Side-chain requirements for a minibinder against an Acinetobacter DUF4280 protein

A surface that mixes aromatic and aliphatic side chains with acidic and polar ones poses a double problem: a binder must cover the nonpolar groups without stripping water from charges that it cannot pair. The DUF4280 domain-containing protein from Acinetobacter presented such a site, spread over several strands and their adjoining loops. Variants of a 63-residue helical minibinder were compared against it, one edit per round. All structures and effects on binding were computed, not measured.

Target sequence: MIRTLFLSLLLASPLTYAANWSCKNHDFEIYCGARGCEINQENFTPMYIQLQQAGELKVCAYSACWSGQAKILYDRQHLLASANELAMDGQKDIAANFILAINENNQTGFIQGEGFAMPVQCEPEK

Starting binder sequence: HDSPEQQIRKYIVFLLAMAERKATTSPSTARAILKYLSEEYEEFFSEDDEEALAYIEAVLAEQ

Co-folded model of the target and the binder:
Amino acid sequence: MIRTLFLSLLLASPLTYAANWSCKNHDFEIYCGARGCEINQENFTPMYIQLQQAGELKVCAYSACWSGQAKILYDRQHLLASANELAMDGQKDIAANFILAINENNQTGFIQGEGFAMPVQCEPEK
Amino acid sequence: HDSPEQQIRKYIVFLLAMAERKATTSPSTARAILKYLSEEYEEFFSEDDEEALAYIEAVLAEQ
């Protein structure tokens, strides 16, 4: 009887991998416009990204930050966050769309939005 | 490592590119970007920026 109760408690243990994430671009960016794509290795955007476990996403580029709620999908080692119409801080009518992917095993990621695409390095936060 | 001047340049280019993409899909967003840039960053506009702005305004006029 006692062994069965311990097994039931172990099965009920939460297996949540929810974490806050902080990501930064340290490598390069790709910009794709009407005339094709350009790779920028020396002057890439120093993008900063925060994702809260409840789905709050913040994406900063230069003087601007966009914030709002993302839809999160967990698929084993991958976290996908999709956010539409994130409002720019101080300018609510300036909205942007972003997709963030994080490989939780090696803490690498990728962000795409508004014609820009770049790899990011991510860290779980407390 | 960008100087403050280079950061402003890249910021204007970034927002103008976004406004151009938004001009047909979300004209209200495109107009908000152009208004913000004109109010806050007009003193930093290049000739290329003025041309991009004029093109975006022409696209918006068709919406």
């Amino acid at each position: 009887m006692i062994r069965t109760l311990f097994l039931s408690l172990l099965l009920a243990s939460p297996l949540t991998y929810a974490a806050n994430w902080s990501c930064k671009n340290h490598d390069f960016e790709i910009y794709c416009g009407a005339r094709g794509c350009e790779i920028n290795q020396e002057n890439f955007t120093p993008m900063y990204i925060q994702l809260q476990q409840a789905g709050e996403l913040k994406v900063c580029a230069y003087s601007a930050c966009w914030s709002g709620q993302a839809k999160i999908l967990y698929d084993r080692q991958h976290l996908l966050a999709s956010a539409n119409e994130l409002a720019m801080d101080g300018q609510k009518d300036i909205a942007a769309n972003f997709i963030l992917a994080i490989n939780e095993n090696n803490q690498t990621g990728f962000i795409q939005g508004e014609g820009f695409a770049m790899p990011v390095q991510c860290e779980p936060e407390k | 490592h960008d100087s403050p001047e280079q950061q402003i340049r890249k910021y204007i280019v970034f927002l103008l590119a976004m406004a151009e993409r938004k001009a047909t899909t979300s004209p209200s967003t495109a107009r908000a970007i152009l208004k913000y840039l004109s109010e806050e960053y007009e003193e930093f506009f290049s000739e290329d920026d003025e041309e991009a702005l004029a093109y975006i305004e022409a696209v918006l006029a068709e919406q």

In the starting complex, the binder's first helix laid Tyr11 against target residues Tyr62 to Ala64 and gathered Phe14, Leu15 and Met18 around target Trp66. Further along, binder Arg21 and Lys22 met target Glu114. The second helix brought Ala32, Ile33 and Tyr36 against the target stretch from Met88 to Ile94. Each edit was made to the best binder so far, termed the reference, and judged against it.

The first round, Thr29Leu, gave a large predicted loss. The threonine, on the second helix, had only grazed target Asp93, Ile94 and Ala95, and with leucine the binder could not be placed reliably. A larger, nonpolar side chain may have fitted poorly beside the aspartate, although such light contacts did not establish a cause.

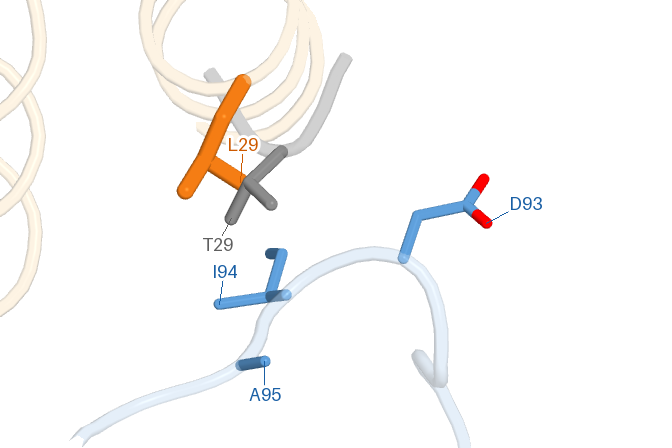
Thr29Leu near target Asp93, Ile94 and Ala95, with the old side chain in gray, the new one in orange and target residues in blue. Only one of the repeated predictions is pictured each time, with dashes for its possible hydrogen bonds; the discussion ignores those that don't recur across predictions.

Tyr36Met, also on the second helix, was expected to hurt. Tyrosine had rested against target Met88, Gln91 and Ile94, whereas methionine no longer reached Met88, and binder Tyr11 lost its contact with target Tyr62. A flexible chain apparently covered this patch less well than a broad ring.

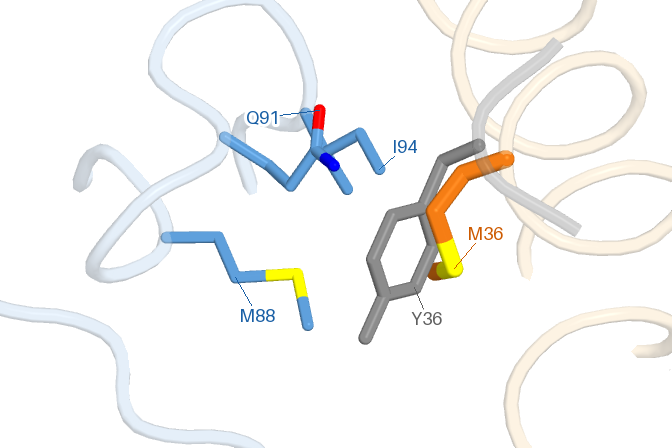
Tyr36Met with target Met88, Gln91 and Ile94.

A predicted loss followed from Tyr41His. This second-helix tyrosine had just brushed target Ser63. Histidine made no lasting contact, and binder Tyr11 also parted from Ser63, so the larger ring may have helped to support residues lying closer to the target.

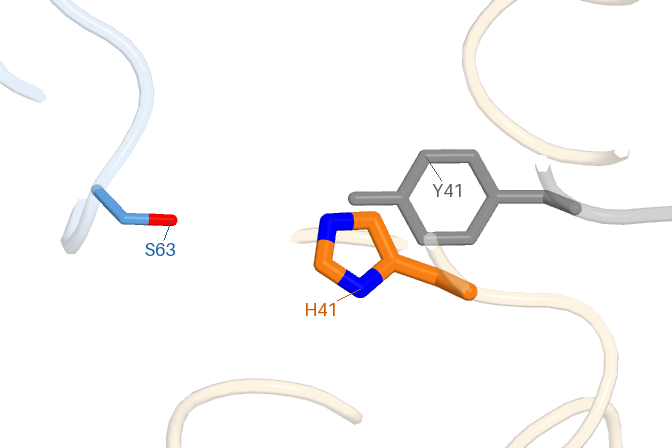
Tyr41His beside target Ser63.

Ser38Thr left predicted binding essentially unchanged. Neither side chain engaged the target consistently from this point on the second helix, which probably left the added methyl group nothing to act on. The starting design remained the reference.

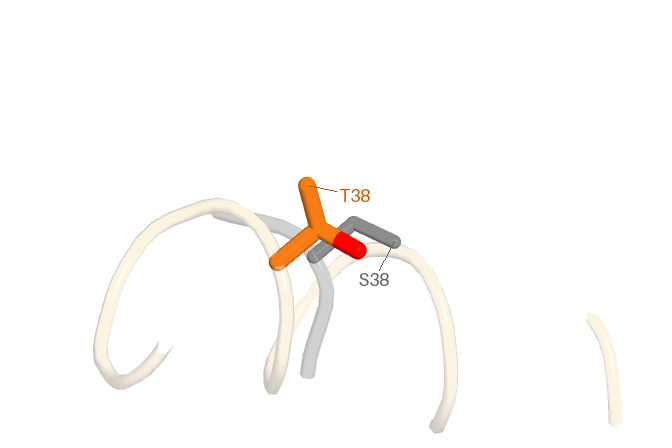
Ser38Thr, with no target residue near enough to be drawn.

In the fifth round, Met18Asn was expected to hurt severely. Methionine had reached from the first helix to target Trp66, Ala96 and Glu114, and the variant yielded no dependable complex. A short, polar amide was presumably a poor substitute for a nonpolar chain lying against the tryptophan ring.

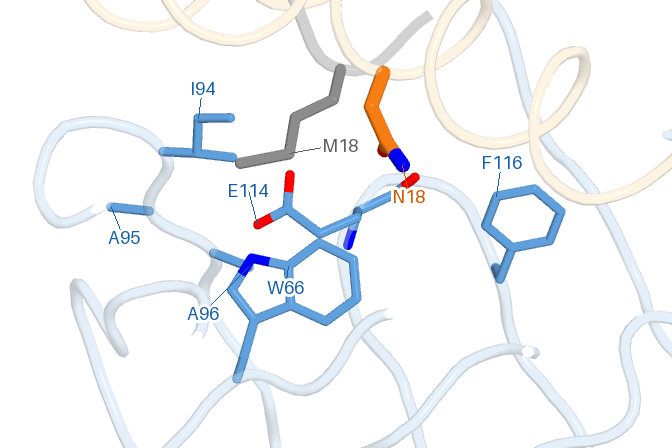
Met18Asn among target residues including Trp66, Ala96 and Glu114.

Ala17Lys produced a large predicted gain. Alanine, on the first helix, had touched only target Tyr31. Lysine kept that contact, added a backbone hydrogen bond with the same residue, lay against target Phe116 and formed a salt bridge with target Glu38. Its long hydrocarbon stem seemed to suit the aromatic rings while delivering a positive charge to the acid beyond them. The variant became the reference, and Lys17 was carried forward.

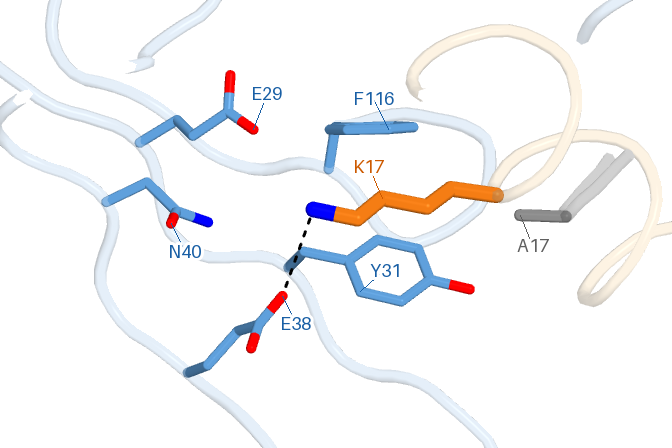
Ala17Lys with target residues including Tyr31, Glu38 and Phe116.

On this background, Tyr36Glu brought a predicted loss. Glutamate hydrogen-bonded to target Gln91 and still met Ile94, but left Met88 behind, while binder Leu15 came away from target Trp66. The new polar bond apparently did not repay the lost nonpolar packing.

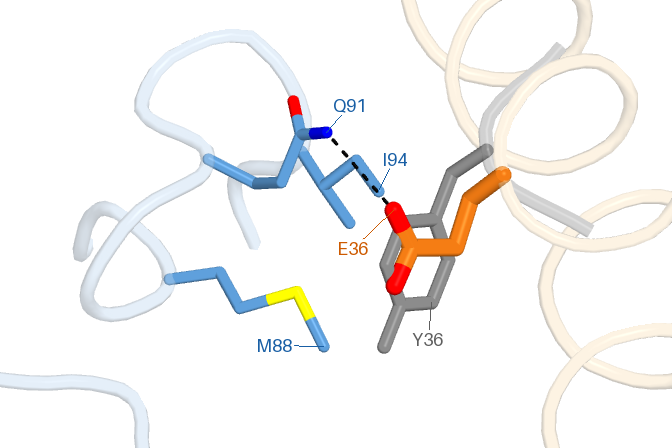
Tyr36Glu with target Met88, Gln91 and Ile94.

Arg21Lys was predicted to be neutral and was not retained. From the first helix, both side chains hydrogen-bonded to the backbone of target Cys32 and lay along Glu114 and Gly115, although only arginine also touched Tyr31. Either long, basic residue seemed adequate here.

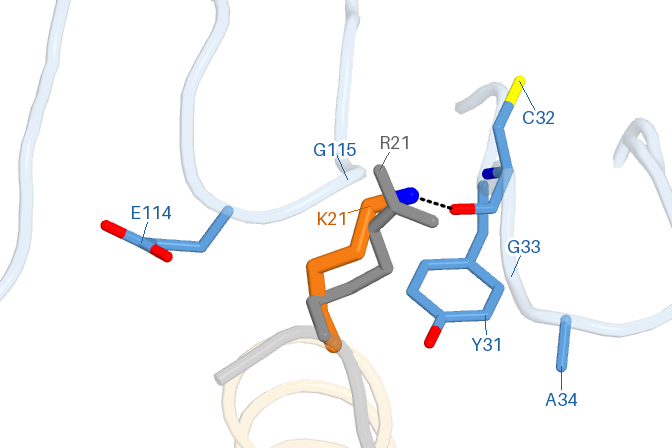
Arg21Lys near target residues including Tyr31, Cys32, Glu114 and Gly115.

The ninth round, Lys10Leu, made no appreciable predicted difference. This first-helix lysine had hydrogen-bonded to target Asn43 and leaned on target Tyr62. Leucine instead sat against Asn43 and Phe44, with a backbone hydrogen bond to target Thr45. Binder Gln7 and Ile8 picked up Tyr62 as binder Phe14 lost it, among other shifts that may have cancelled out. Lys10 was kept.

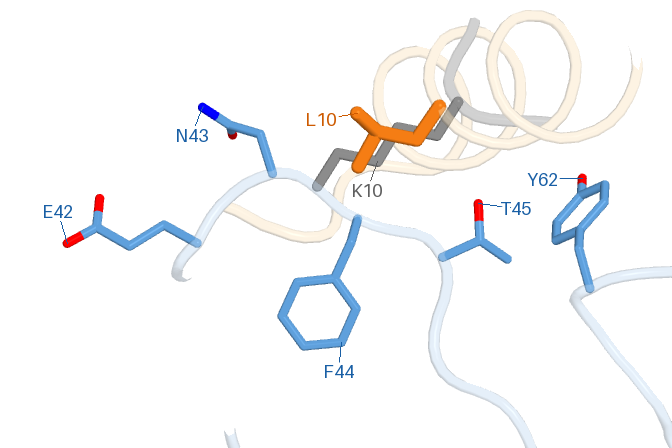
Lys10Leu beside target residues including Asn43, Phe44, Thr45 and Tyr62.

With Glu20Pro came a large predicted loss. The glutamate had only skimmed target Tyr31 and Ala34, yet the variant had no trustworthy binding arrangement. Proline lacks the backbone amide hydrogen that a helix relies on, so it probably distorted the first helix between the interface residues Met18 and Arg21.

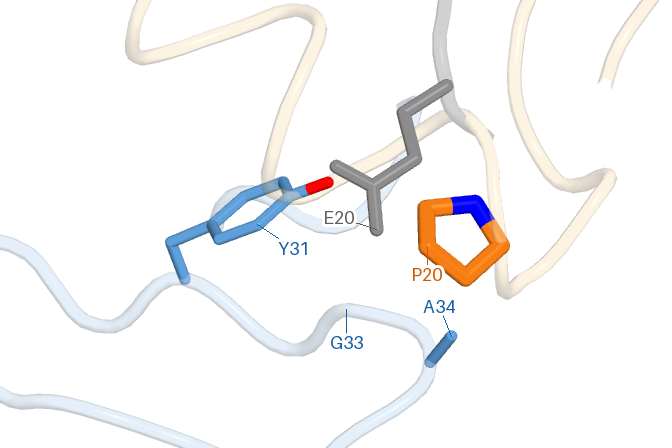
Glu20Pro, overlaid on the reference pose, near target Tyr31, Gly33 and Ala34.

Glu20Gln, at the same position, was expected neither to help nor to hurt. Glutamine hydrogen-bonded to target Tyr31, while binder Lys10 lost its bond to target Asn43 and contacts around target Tyr62 were redistributed. The edit was not adopted, but it suggested that proline had done its damage through the backbone rather than by removing a charge.

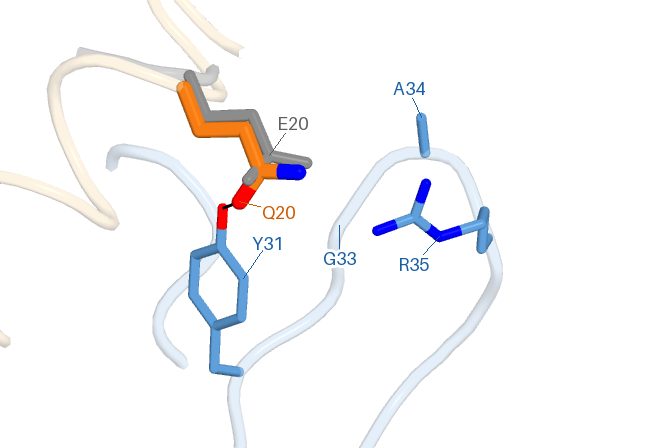
Glu20Gln near target Tyr31, Gly33, Ala34 and Arg35.

Ala32Ile was expected to hurt considerably. Both residues rested on target Asp93 from the second helix, and the only other change was a new contact between binder Arg21 and target Gly33. The contacts did not explain the result, though a bulky, branched side chain may have been awkward so near the aspartate.

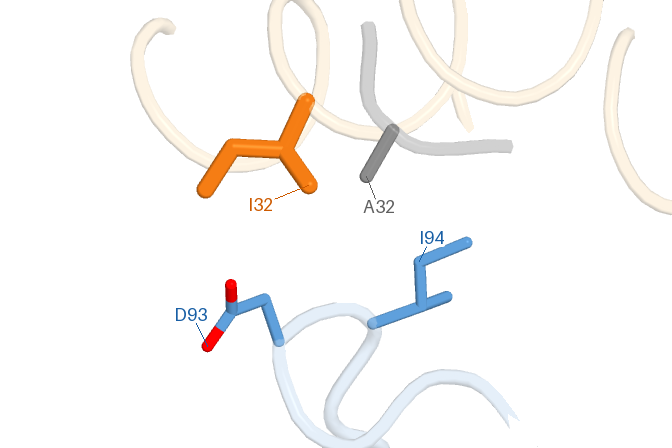
Ala32Ile beside target Asp93 and Ile94.

Predicted binding held level with Tyr11Gln. The ring's packing along target Tyr62, Ser63 and Ala64 gave way to hydrogen bonds with the Ser63 side chain and the backbone of Ala61, Ser63 and Ala64. Binder Asp2 and Gln7 moved onto Tyr62 as Phe14 left it. An aromatic residue thus seemed dispensable at this first-helix position, but the reference stood.

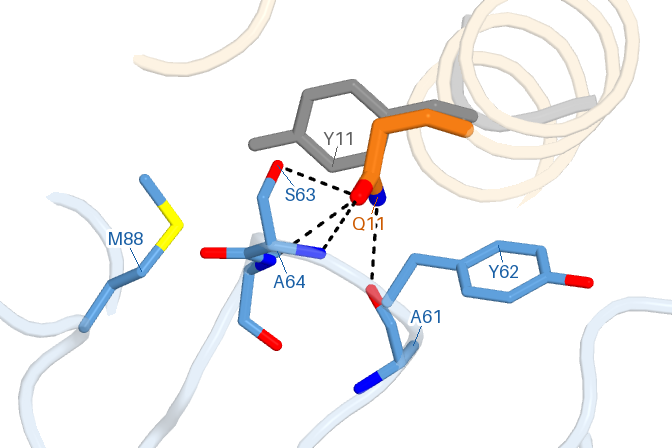
Tyr11Gln with target Ala61, Tyr62, Ser63, Ala64 and Met88.

In the fourteenth round, Tyr36Phe caused a large predicted loss. Phenylalanine met target Met88, Gln91 and Ile94 just as tyrosine had, although binder Lys10 changed its hold on target Asn43 and binder Phe14 traded target Thr45 for Tyr31. The outcome implied a role for the hydroxyl group, but the local contacts did not reveal one.

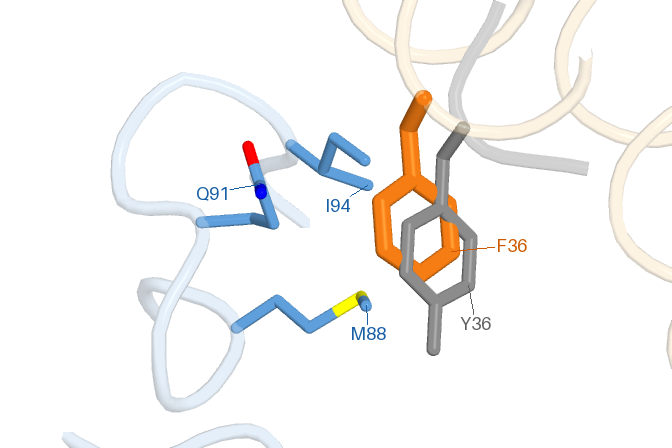
Tyr36Phe with target Met88, Gln91 and Ile94.

Met18Lys was expected to hurt greatly. In the reference, methionine lay on target Trp66 and Glu114, and with lysine no convincing complex emerged, despite the prospect of pairing with that glutamate. Together with the asparagine variant, this suggested that position 18 needed nonpolar character as well as any advantage of length.

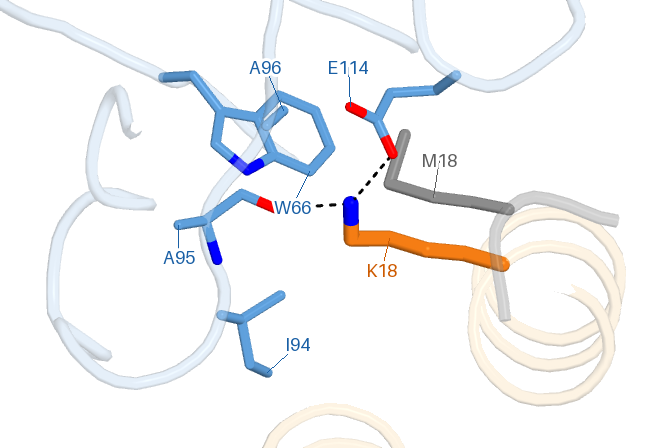
Met18Lys among target residues including Trp66, Ala96 and Glu114.

Tyr11Met gave a predicted gain and entered the reference. Methionine preserved the packing on target Tyr62, Ser63 and Ala64. Binder Leu15 now reached Ala64, and Gln7 replaced Phe14 against Tyr62, while Lys10 lost its packing on target Asn43. The slimmer, flexible chain may have let the helix settle more favorably while keeping a nonpolar surface that glutamine had not offered.

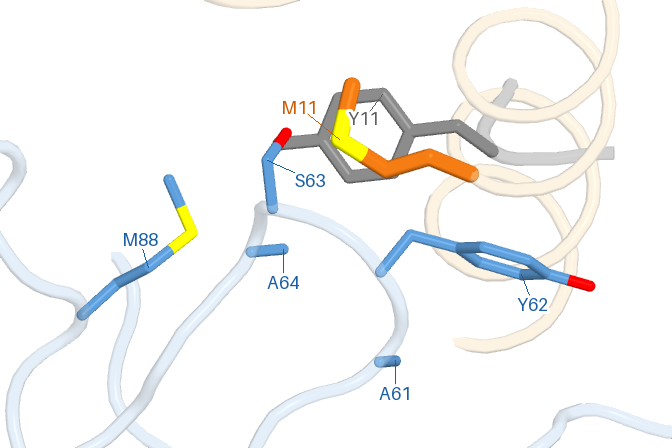
Tyr11Met with target Ala61, Tyr62, Ser63, Ala64 and Met88.

Tyr36Val led to a large predicted loss. Tyrosine had still spanned target Met88, Gln91 and Ile94, whereas the valine variant could not be positioned with any certainty. Valine was probably too short to cover the patch, and its branching is also unfavorable in a helix.

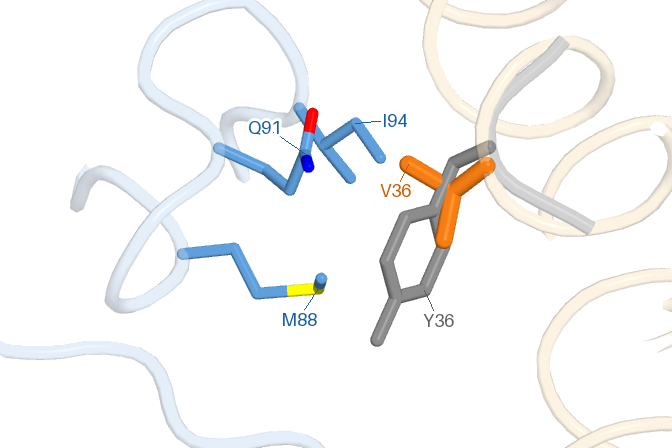
Tyr36Val, overlaid on the reference pose, with target Met88, Gln91 and Ile94.

The best design overall therefore combined Ala17Lys and Tyr11Met. It showed a large predicted gain over the start, and its interface was modelled with confidence.

Final binder sequence: HDSPEQQIRKMIVFLLKMAERKATTSPSTARAILKYLSEEYEEFFSEDDEEALAYIEAVLAEQ

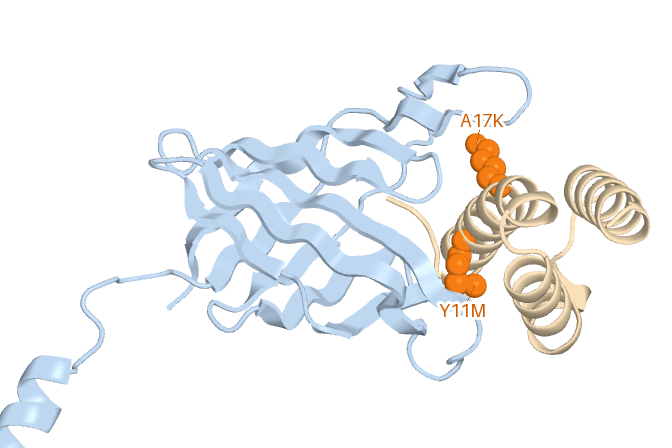
The whole final complex, with the target in pale blue, the binder in pale orange and the side chains of binder Met11 and Lys17 as orange spheres.

Taken together, the predictions favored a first helix with a nonpolar center and long, basic side chains around it. Binder Phe14, Leu15 and Met18 covered target Trp66, although only Met18 was tested by editing. Position 17 was better served by lysine than by alanine, with the longer chain crossing target Tyr31 and Phe116 to reach Glu38. Position 21 accepted arginine or lysine, and the unedited Lys22 paired with target Glu114. At position 11, facing target Tyr62 to Ala64, methionine was preferred to tyrosine or glutamine, while positions 10, 20 and 38 tolerated leucine, glutamine and threonine, respectively.

On the second helix, the predictions favored tyrosine at position 36, against target Met88, Gln91 and Ile94, over every alternative tried, including phenylalanine. They also favored keeping binder Tyr41 and the small residues Thr29 and Ala32. The changes they argued against were added nonpolar bulk beside target Asp93, a polar or charged side chain at binder position 18, and proline within the interface-bearing stretch of the first helix.